# Redesigning a nanobody against ribosomal protein bS20

Our target is small ribosomal subunit protein bS20, from Myxococcia.

Target sequence: MATHKQALKRHRQSVGRAERNNYYKATMRTYIKAARLDLANGDKDAAGESVARVSRYLDRVASRGVIPKLRASRVKSRLNKALAAL

Starting nanobody, numbered sequentially along the chain: QVQLVESGGGSVQAGGSLRLSCAASGQTPFIDIMGWFRQAPGKEREGVAALSTSDGSTYYADSVKGRFTVSLDNAKNTVYLQMNSLKPEDTALYYCAADDIQFDDTLDPSNYDYWGQGTQVTVSA

Predicted structure:
Amino acid sequence: MATHKQALKRHRQSVGRAERNNYYKATMRTYIKAARLDLANGDKDAAGESVARVSRYLDRVASRGVIPKLRASRVKSRLNKALAAL
Amino acid sequence: QVQLVESGGGSVQAGGSLRLSCAASGQTPFIDIMGWFRQAPGKEREGVAALSTSDGSTYYADSVKGRFTVSLDNAKNTVYLQMNSLKPEDTALYYCAADDIQFDDTLDPSNYDYWGQGTQVTVSA
């Protein structure tokens, strides 16, 4: 038997969770784009740092369940393969 | 950077077929998912179909299941949308989209960062 107050509380909590998940998604995209740019430029030092940064972030968001661990691994593998080719 | 170029749009009568193509160029090895979206006048952009580049999994809107098929040619970095049994309500501007990471809501346009300019599909009664 949910009251109006309990329904409003659940709504506020779901909005907060959605905003946090959107933040993780936006940050993942930003870090991946920076790594892709560094890799395209052939800057080994910058790409090493940006690939490491996004790799750590992917591990963190996968551990929080924002994305599956297997998907995080596939993205890291693509970036590391490109880094090794420089 | 990734560039997406759609082609294959046009006009057909109801019951007809069209095949859309979306050629990706640039840093394509990093693309994790590709999708097709459409927008009819006065409506929001909606997901039609998507394909994971890593395992080939496909996703379809209920309104197109059994009529549309999404596929990928890895050698050409080209995704296709085969549209059969077309209906007037399929009339829309069709967009190709891609992203570096697949999220669970594969038909949500907010989960895609790269977009083509679109190709018009018109289905007359």

Every structure and binding change here is computed by a model, not measured in the lab.

## Asp113→Tyr

For Asp113→Tyr, the model expects binding to fall sharply. Asp113, in the binder's CDR3 loop, rests against target Arg29 and forms a salt bridge with target Lys33. With tyrosine there, the nanobody cannot be placed reliably. Perhaps the bulky ring fits poorly beside those long, charged side chains. We keep the starting design.

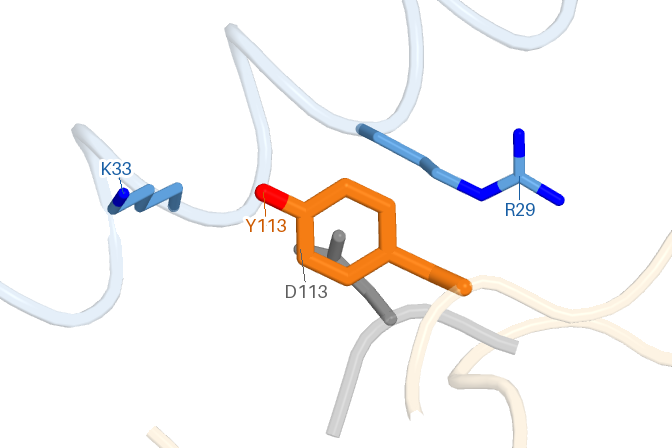
Asp113→Tyr, with the old side chain in gray, the new one in orange, and target Arg29 and Lys33 in blue. Here and below, any dashes link polar atoms that lie close in one sampled model; the text counts only contacts that most of the models share.

## Asp100→Glu + Gln102→Arg

Asp100→Glu + Gln102→Arg is predicted to weaken binding to the target greatly. In CDR3, Asp100 touches target Ile32 and pairs with target Arg36, while Gln102 lies against target Arg71 and hydrogen-bonds to it through the backbone. This candidate has no dependable bound structure. The longer acid may be misplaced, or the new arginine repelled, and we cannot separate the two. We take neither.

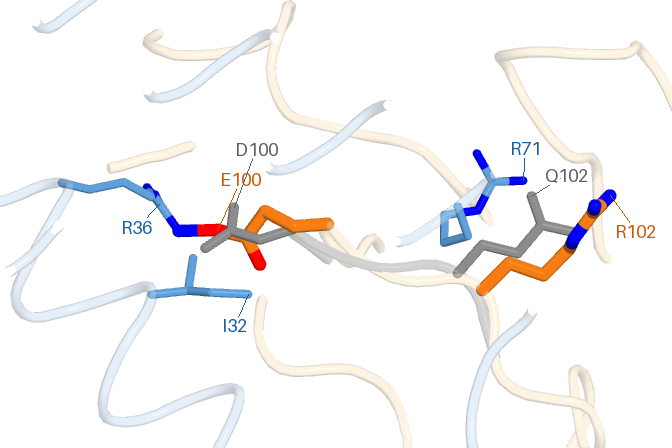
Asp100→Glu + Gln102→Arg, with target Ile32, Arg36 and Arg71.

## Ile101→Met

For this binder, Ile101→Met hinders predicted binding. Either side chain at this CDR3 position touches target Ile67, Arg71 and Val75, but the neighbors rearrange. Target Arg71 trades its salt bridge with binder Asp104 for one with binder Asp32, and bonds to the side chain of binder Gln102 instead of its backbone. Branched isoleucine may steady the loop better than flexible methionine, and it stays.

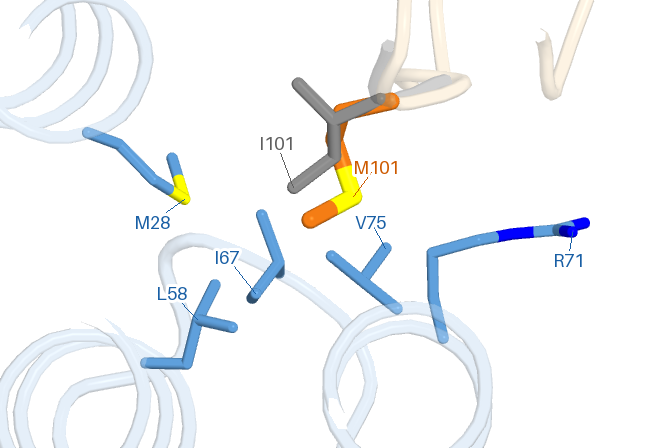
Ile101→Met, with target Met28, Leu58, Ile67, Arg71 and Val75.

## Asp99→Ile

Basically, Asp99→Ile pushes predicted binding downward. Asp99 in CDR3 forms a salt bridge with target Arg29, and where the altered nanobody sits is uncertain. A greasy, branched side chain may suit these charged surroundings poorly, or it may distort the loop. We leave Asp99 alone.

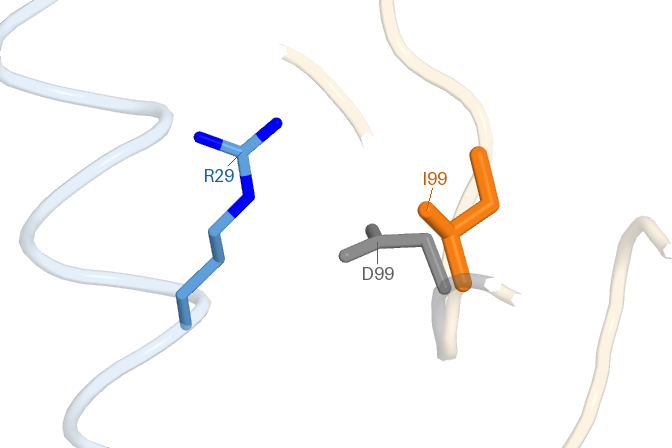
Asp99→Ile, with target Arg29.

## Ser54→Trp

For Ser54→Trp, the model expects binding to hold about level. Ser54 in CDR2 touches target Arg74 and hydrogen-bonds to it, whereas tryptophan keeps the contact without the bond. Meanwhile, binder Gln102 picks up a hydrogen bond to that arginine, and binder Ile101 loses touch with target Arg71. The gains and losses may simply cancel. Our starting nanobody remains the best design so far.

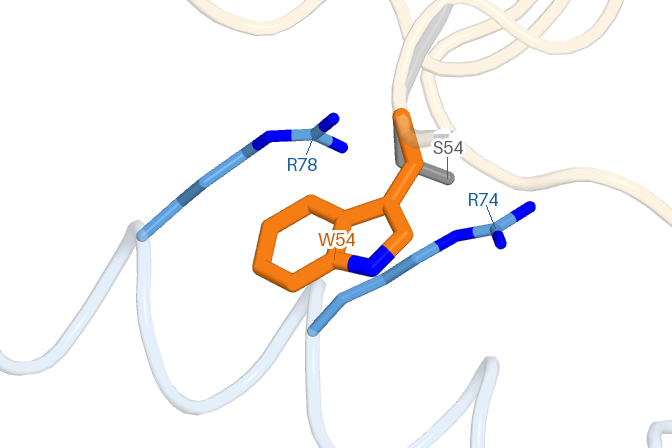
Ser54→Trp, with the old binder laid onto the new pose beside target Arg74 and Arg78.

## Gln102→Glu + Phe103→Tyr

Gln102→Glu + Phe103→Tyr strengthens modelled binding to the target. Notice that both CDR3 positions keep their partners: Glu102 has the same backbone hydrogen bond and contact with target Arg71, and Tyr103 still lies against target Lys25, Met28 and Ile67.

Elsewhere, binder Gln27 gains a hydrogen bond to target Arg36, binder Ser54 loses its bond to target Arg74, and binder Phe30 and Ile101 part from target Leu39 and Arg71, respectively. Extra negative charge near arginine plausibly helps, but we cannot credit either substitution alone. We carry both forward.

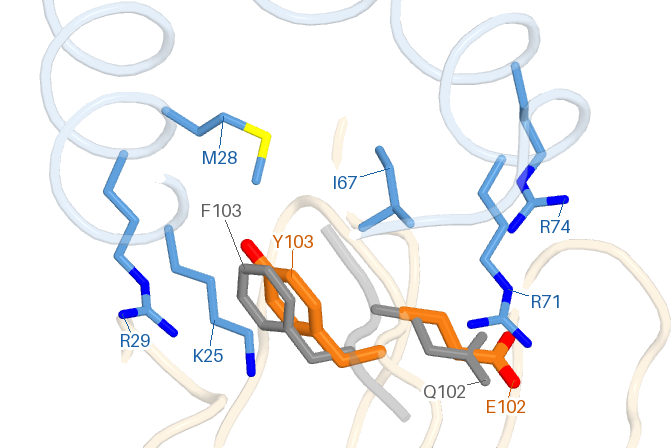
Gln102→Glu + Phe103→Tyr, with target residues including Lys25, Met28, Ile67 and Arg71.

## Phe30→His + Asp100→Ile

For this updated binder, Phe30→His + Asp100→Ile is expected to hinder binding severely. Phe30 in CDR1 nestles among target Arg36, Arg78, Leu79 and Ala82, while Asp100 in CDR3 touches target Ile32 and bridges to target Arg36. The candidate finds no convincing placement. A more polar ring, a missing acid, or both could be responsible, and we discard the pair.

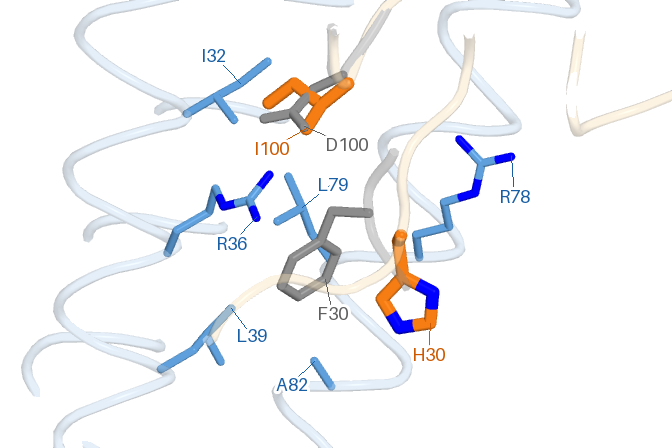
Phe30→His + Asp100→Ile laid onto the earlier design's pose, with target Ile32, Arg36, Leu39, Arg78, Leu79 and Ala82.

## Asp113→Arg

Asp113→Arg pushes predicted binding steeply downward. Binder Asp113 contacts target Arg29 and pairs with target Lys33, so this puts a long, positive side chain beside positive neighbors. Repulsion and crowding are both reasonable guesses, though the new complex is too uncertain to inspect. We set it aside.

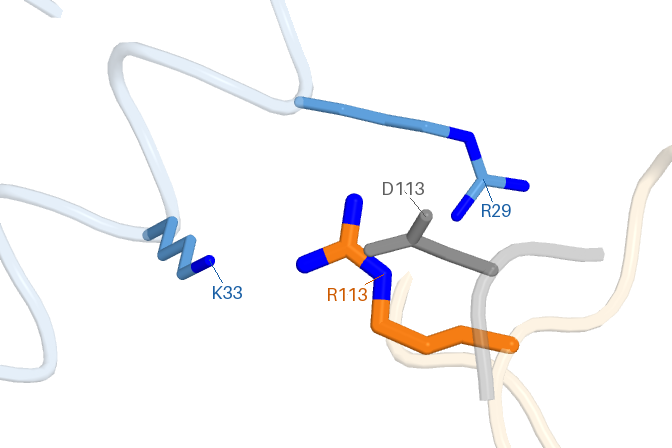
Asp113→Arg, with target Arg29 and Lys33.

## Asp32→Thr

For Asp32→Thr, the model expects binding to fall a long way. Asp32 in CDR1 forms salt bridges with target Arg74 and Arg78 and leans on the latter. Neutral threonine cannot replace that charge pairing, which may be why no clear binding arrangement emerges. We keep the aspartate.

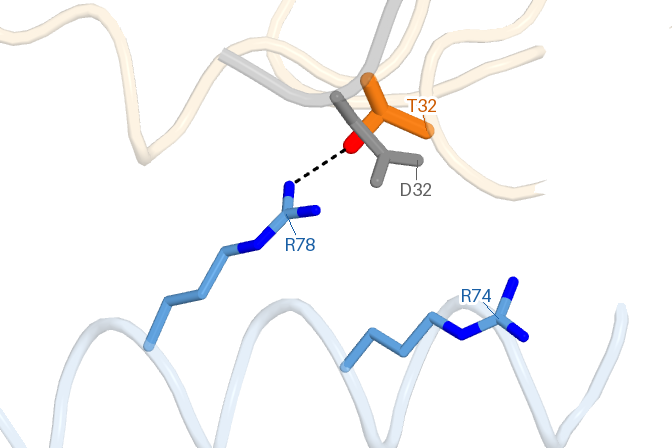
Asp32→Thr, with target Arg74 and Arg78.

## Gln27→Lys

Gln27→Lys greatly weakens computed binding to the target. Gln27 in CDR1 lies along target Arg36, hydrogen-bonding to both its backbone and its side chain. An amide can donate and accept hydrogen bonds, whereas lysine's tip only donates and is positively charged. That mismatch is a likely cause, but we have no trustworthy new structure to check. Gln27 stays.

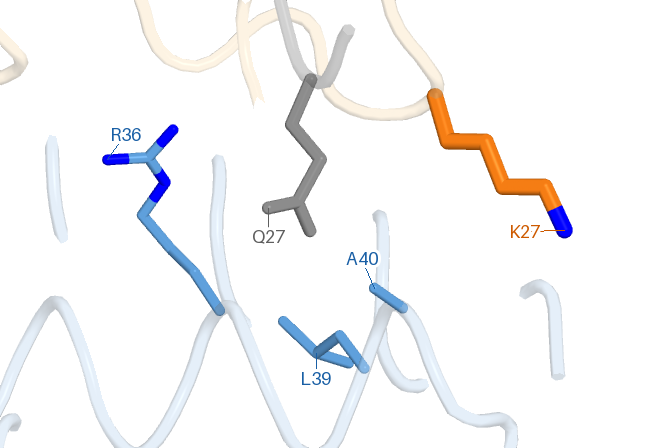
Gln27→Lys, with target Arg36, Leu39 and Ala40.

## Glu102→Gly + Asp104→Arg

For this binder, Glu102→Gly + Asp104→Arg badly hinders predicted binding. Both CDR3 residues engage target Arg71, Glu102 through packing and a backbone hydrogen bond, and Asp104 through a salt bridge. The candidate removes one charge and reverses the other, and its position on the target is unresolved. Either change could do the damage, and we adopt neither.

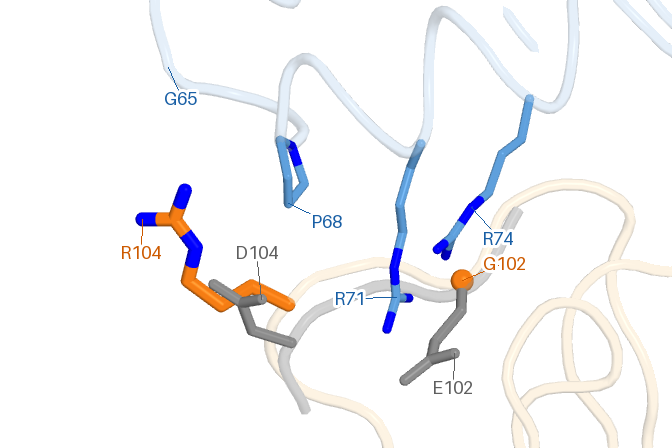
Glu102→Gly + Asp104→Arg, with target Gly65, Pro68, Arg71 and Arg74.

## Pro29→Glu

Basically, Pro29→Glu pushes modelled binding upward. At this CDR1 position, proline and glutamate alike only graze target Arg78, so the contacts do not explain the gain. Longer-range attraction to a positive target might contribute, as might a freer loop backbone. Glu29 joins Glu102 and Tyr103 in the best design so far.

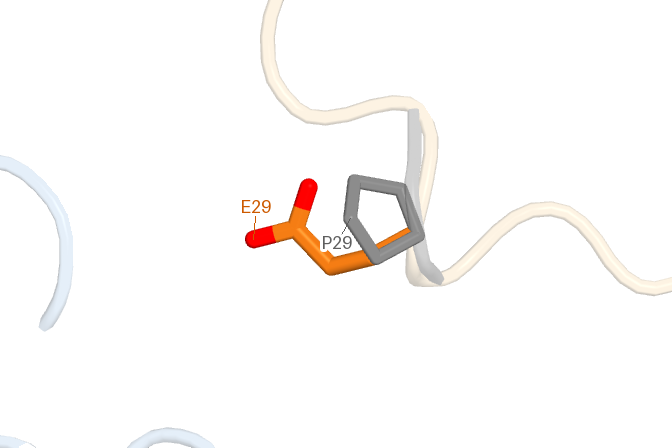
Pro29→Glu, with no target residue close enough to be drawn.

## Asp113→Thr

For Asp113→Thr, the model expects binding to rise. Threonine gives up the salt bridge to target Lys33, but stays against target Arg29 and adds a hydrogen bond to it. Binder Asp99 loses its own salt bridge to that arginine.

So the binder can do without an acid at position 113. Recalling tyrosine and arginine, we can infer that a small, polar side chain is what suits this spot. We carry Thr113 forward.

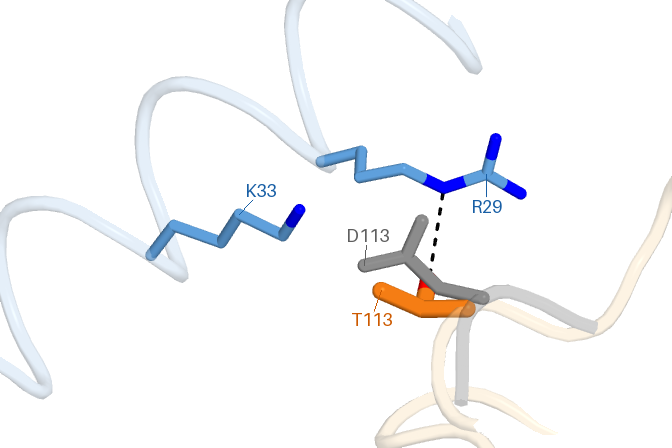
Asp113→Thr, with target Arg29 and Lys33.

## Glu102→Gly

Glu102→Gly is predicted to weaken binding to the target drastically. In the best design so far, binder Glu102 now makes a salt bridge with target Arg71, alongside its packing and backbone hydrogen bond. Glycine keeps only the backbone bond. Binder Ile101 also slips off target Ile67, and a new bridge from binder Asp32 to target Arg71 does not compensate.

Here we see the glycine substitution in isolation. The glutamate side chain probably both holds the arginine and limits loop flexibility, and we retain it.

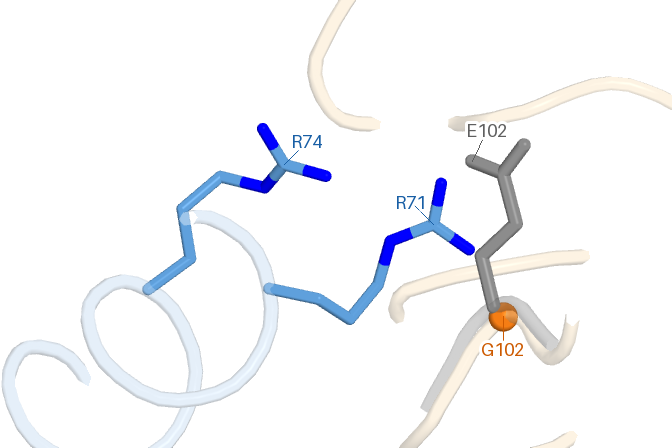
Glu102→Gly, with target Arg71 and Arg74.

## Ser54→Asp + Tyr103→Ile

For this binder, Ser54→Asp + Tyr103→Ile strongly hinders computed binding. Asp54 in CDR2 stays against target Arg74 and adds a salt bridge. Ile103 in CDR3 still meets target Lys25, but exchanges target Ile67 for Met28.

The effects spread. Binder Asp99 regains its bridge to target Arg29, and binder Asp100 settles against target Arg36. However, binder Gln1 lets go of target Lys33 and Arg36, and binder Asn111 loses its hydrogen bond to target Lys25. Losing the aromatic ring may outweigh the new salt bridges, though we cannot blame either substitution alone. We drop both.

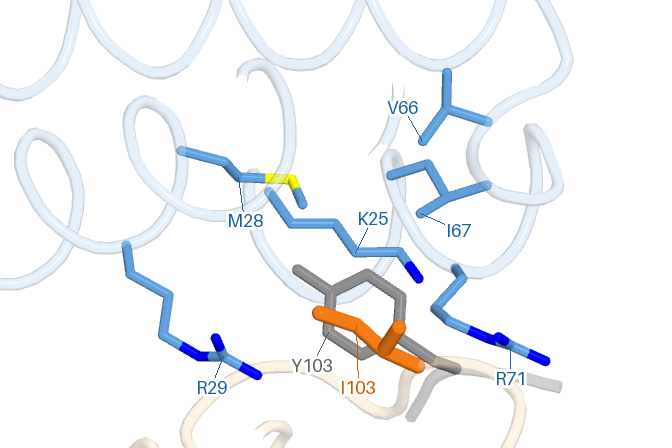
Tyr103→Ile, with target Lys25, Met28, Arg29, Val66, Ile67 and Arg71.

## Gln27→Val

Gln27→Val pushes expected binding far downward. Valine preserves the hydrogen bond from the binder's CDR1 backbone to target Arg36, but loses glutamine's packing and its bond to that residue's backbone. Together with the lysine candidate, this suggests that the position needs both reach and a neutral, polar tip. We keep glutamine.

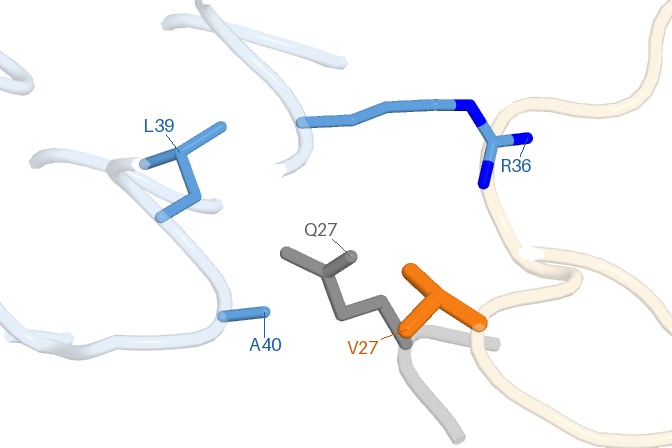
Gln27→Val, with target Arg36, Leu39 and Ala40.

## Tyr103→Phe

For Tyr103→Phe, the model expects binding to fall. Phenylalanine keeps this CDR3 position against target Lys25 and Ile67 and adds target Met28. Binder Asp99 bridges to target Arg29 and binder Asp100 leans on target Arg36, but binder Ile101 loses target Ile67.

This reversal isolates tyrosine's hydroxyl, which contributes to predicted binding in this design. We see no hydrogen bond from it to the target, so it may act indirectly by positioning the loop. Tyr103 stays.

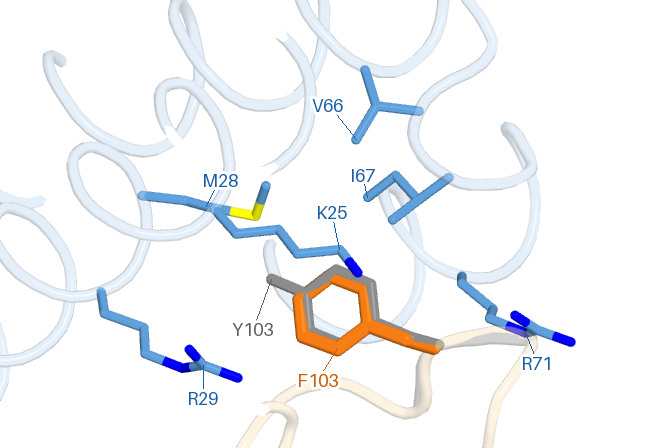
Tyr103→Phe, with target Lys25, Met28, Arg29, Val66, Ile67 and Arg71.

## Pro29→Glu + Gln102→Glu + Phe103→Tyr + Asp113→Thr

Together, these substitutions give our best design overall, with far better predicted binding than the start and a confidently modelled interface.

Final sequence: QVQLVESGGGSVQAGGSLRLSCAASGQTEFIDIMGWFRQAPGKEREGVAALSTSDGSTYYADSVKGRFTVSLDNAKNTVYLQMNSLKPEDTALYYCAADDIEYDDTLDPSNYTYWGQGTQVTVSA

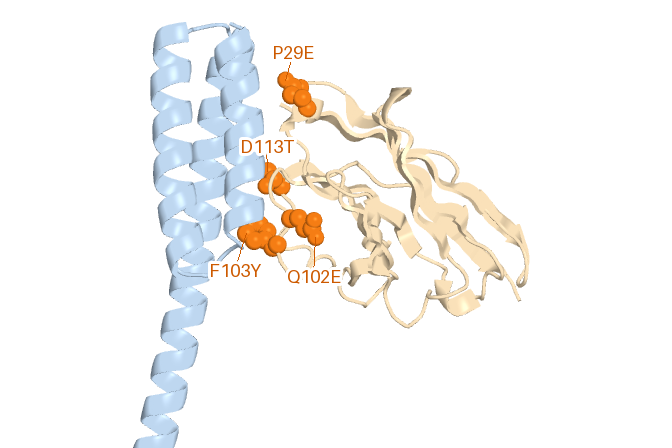
The whole final complex, with the target in pale blue, the binder in pale orange, and side chains that differ from the start as orange spheres.

So what does this target want? The predictions favor a binder that meets its arginine- and lysine-rich helices with well-placed acids: Asp32 for target Arg74 and Arg78, Asp100 for target Arg36, and Glu102 and Asp104 for target Arg71. Binder Glu29 is favored too, despite making almost no contact.

Among those charges, they favor hydrophobic packing. Binder Phe30 sits in the patch around target Leu39, Leu79 and Ala82, and branched Ile101 meets target Met28, Ile32 and Ile67. Next to it, binder position 103 does best with tyrosine. For hydrogen bonding, they favor the long amide of Gln27 against target Arg36 and the small hydroxyl side chain of Thr113 against target Arg29.

On the binder, the predictions argue against new positive charges facing the target, bulky residues at 113, glycine at 102, methionine at 101, isoleucine at 99, valine at 27 and loss of the acid at 32. They also caution us against judging by salt bridges alone: predicted binding can improve as bridges disappear and worsen as they form, so size and fit appear to matter alongside charge.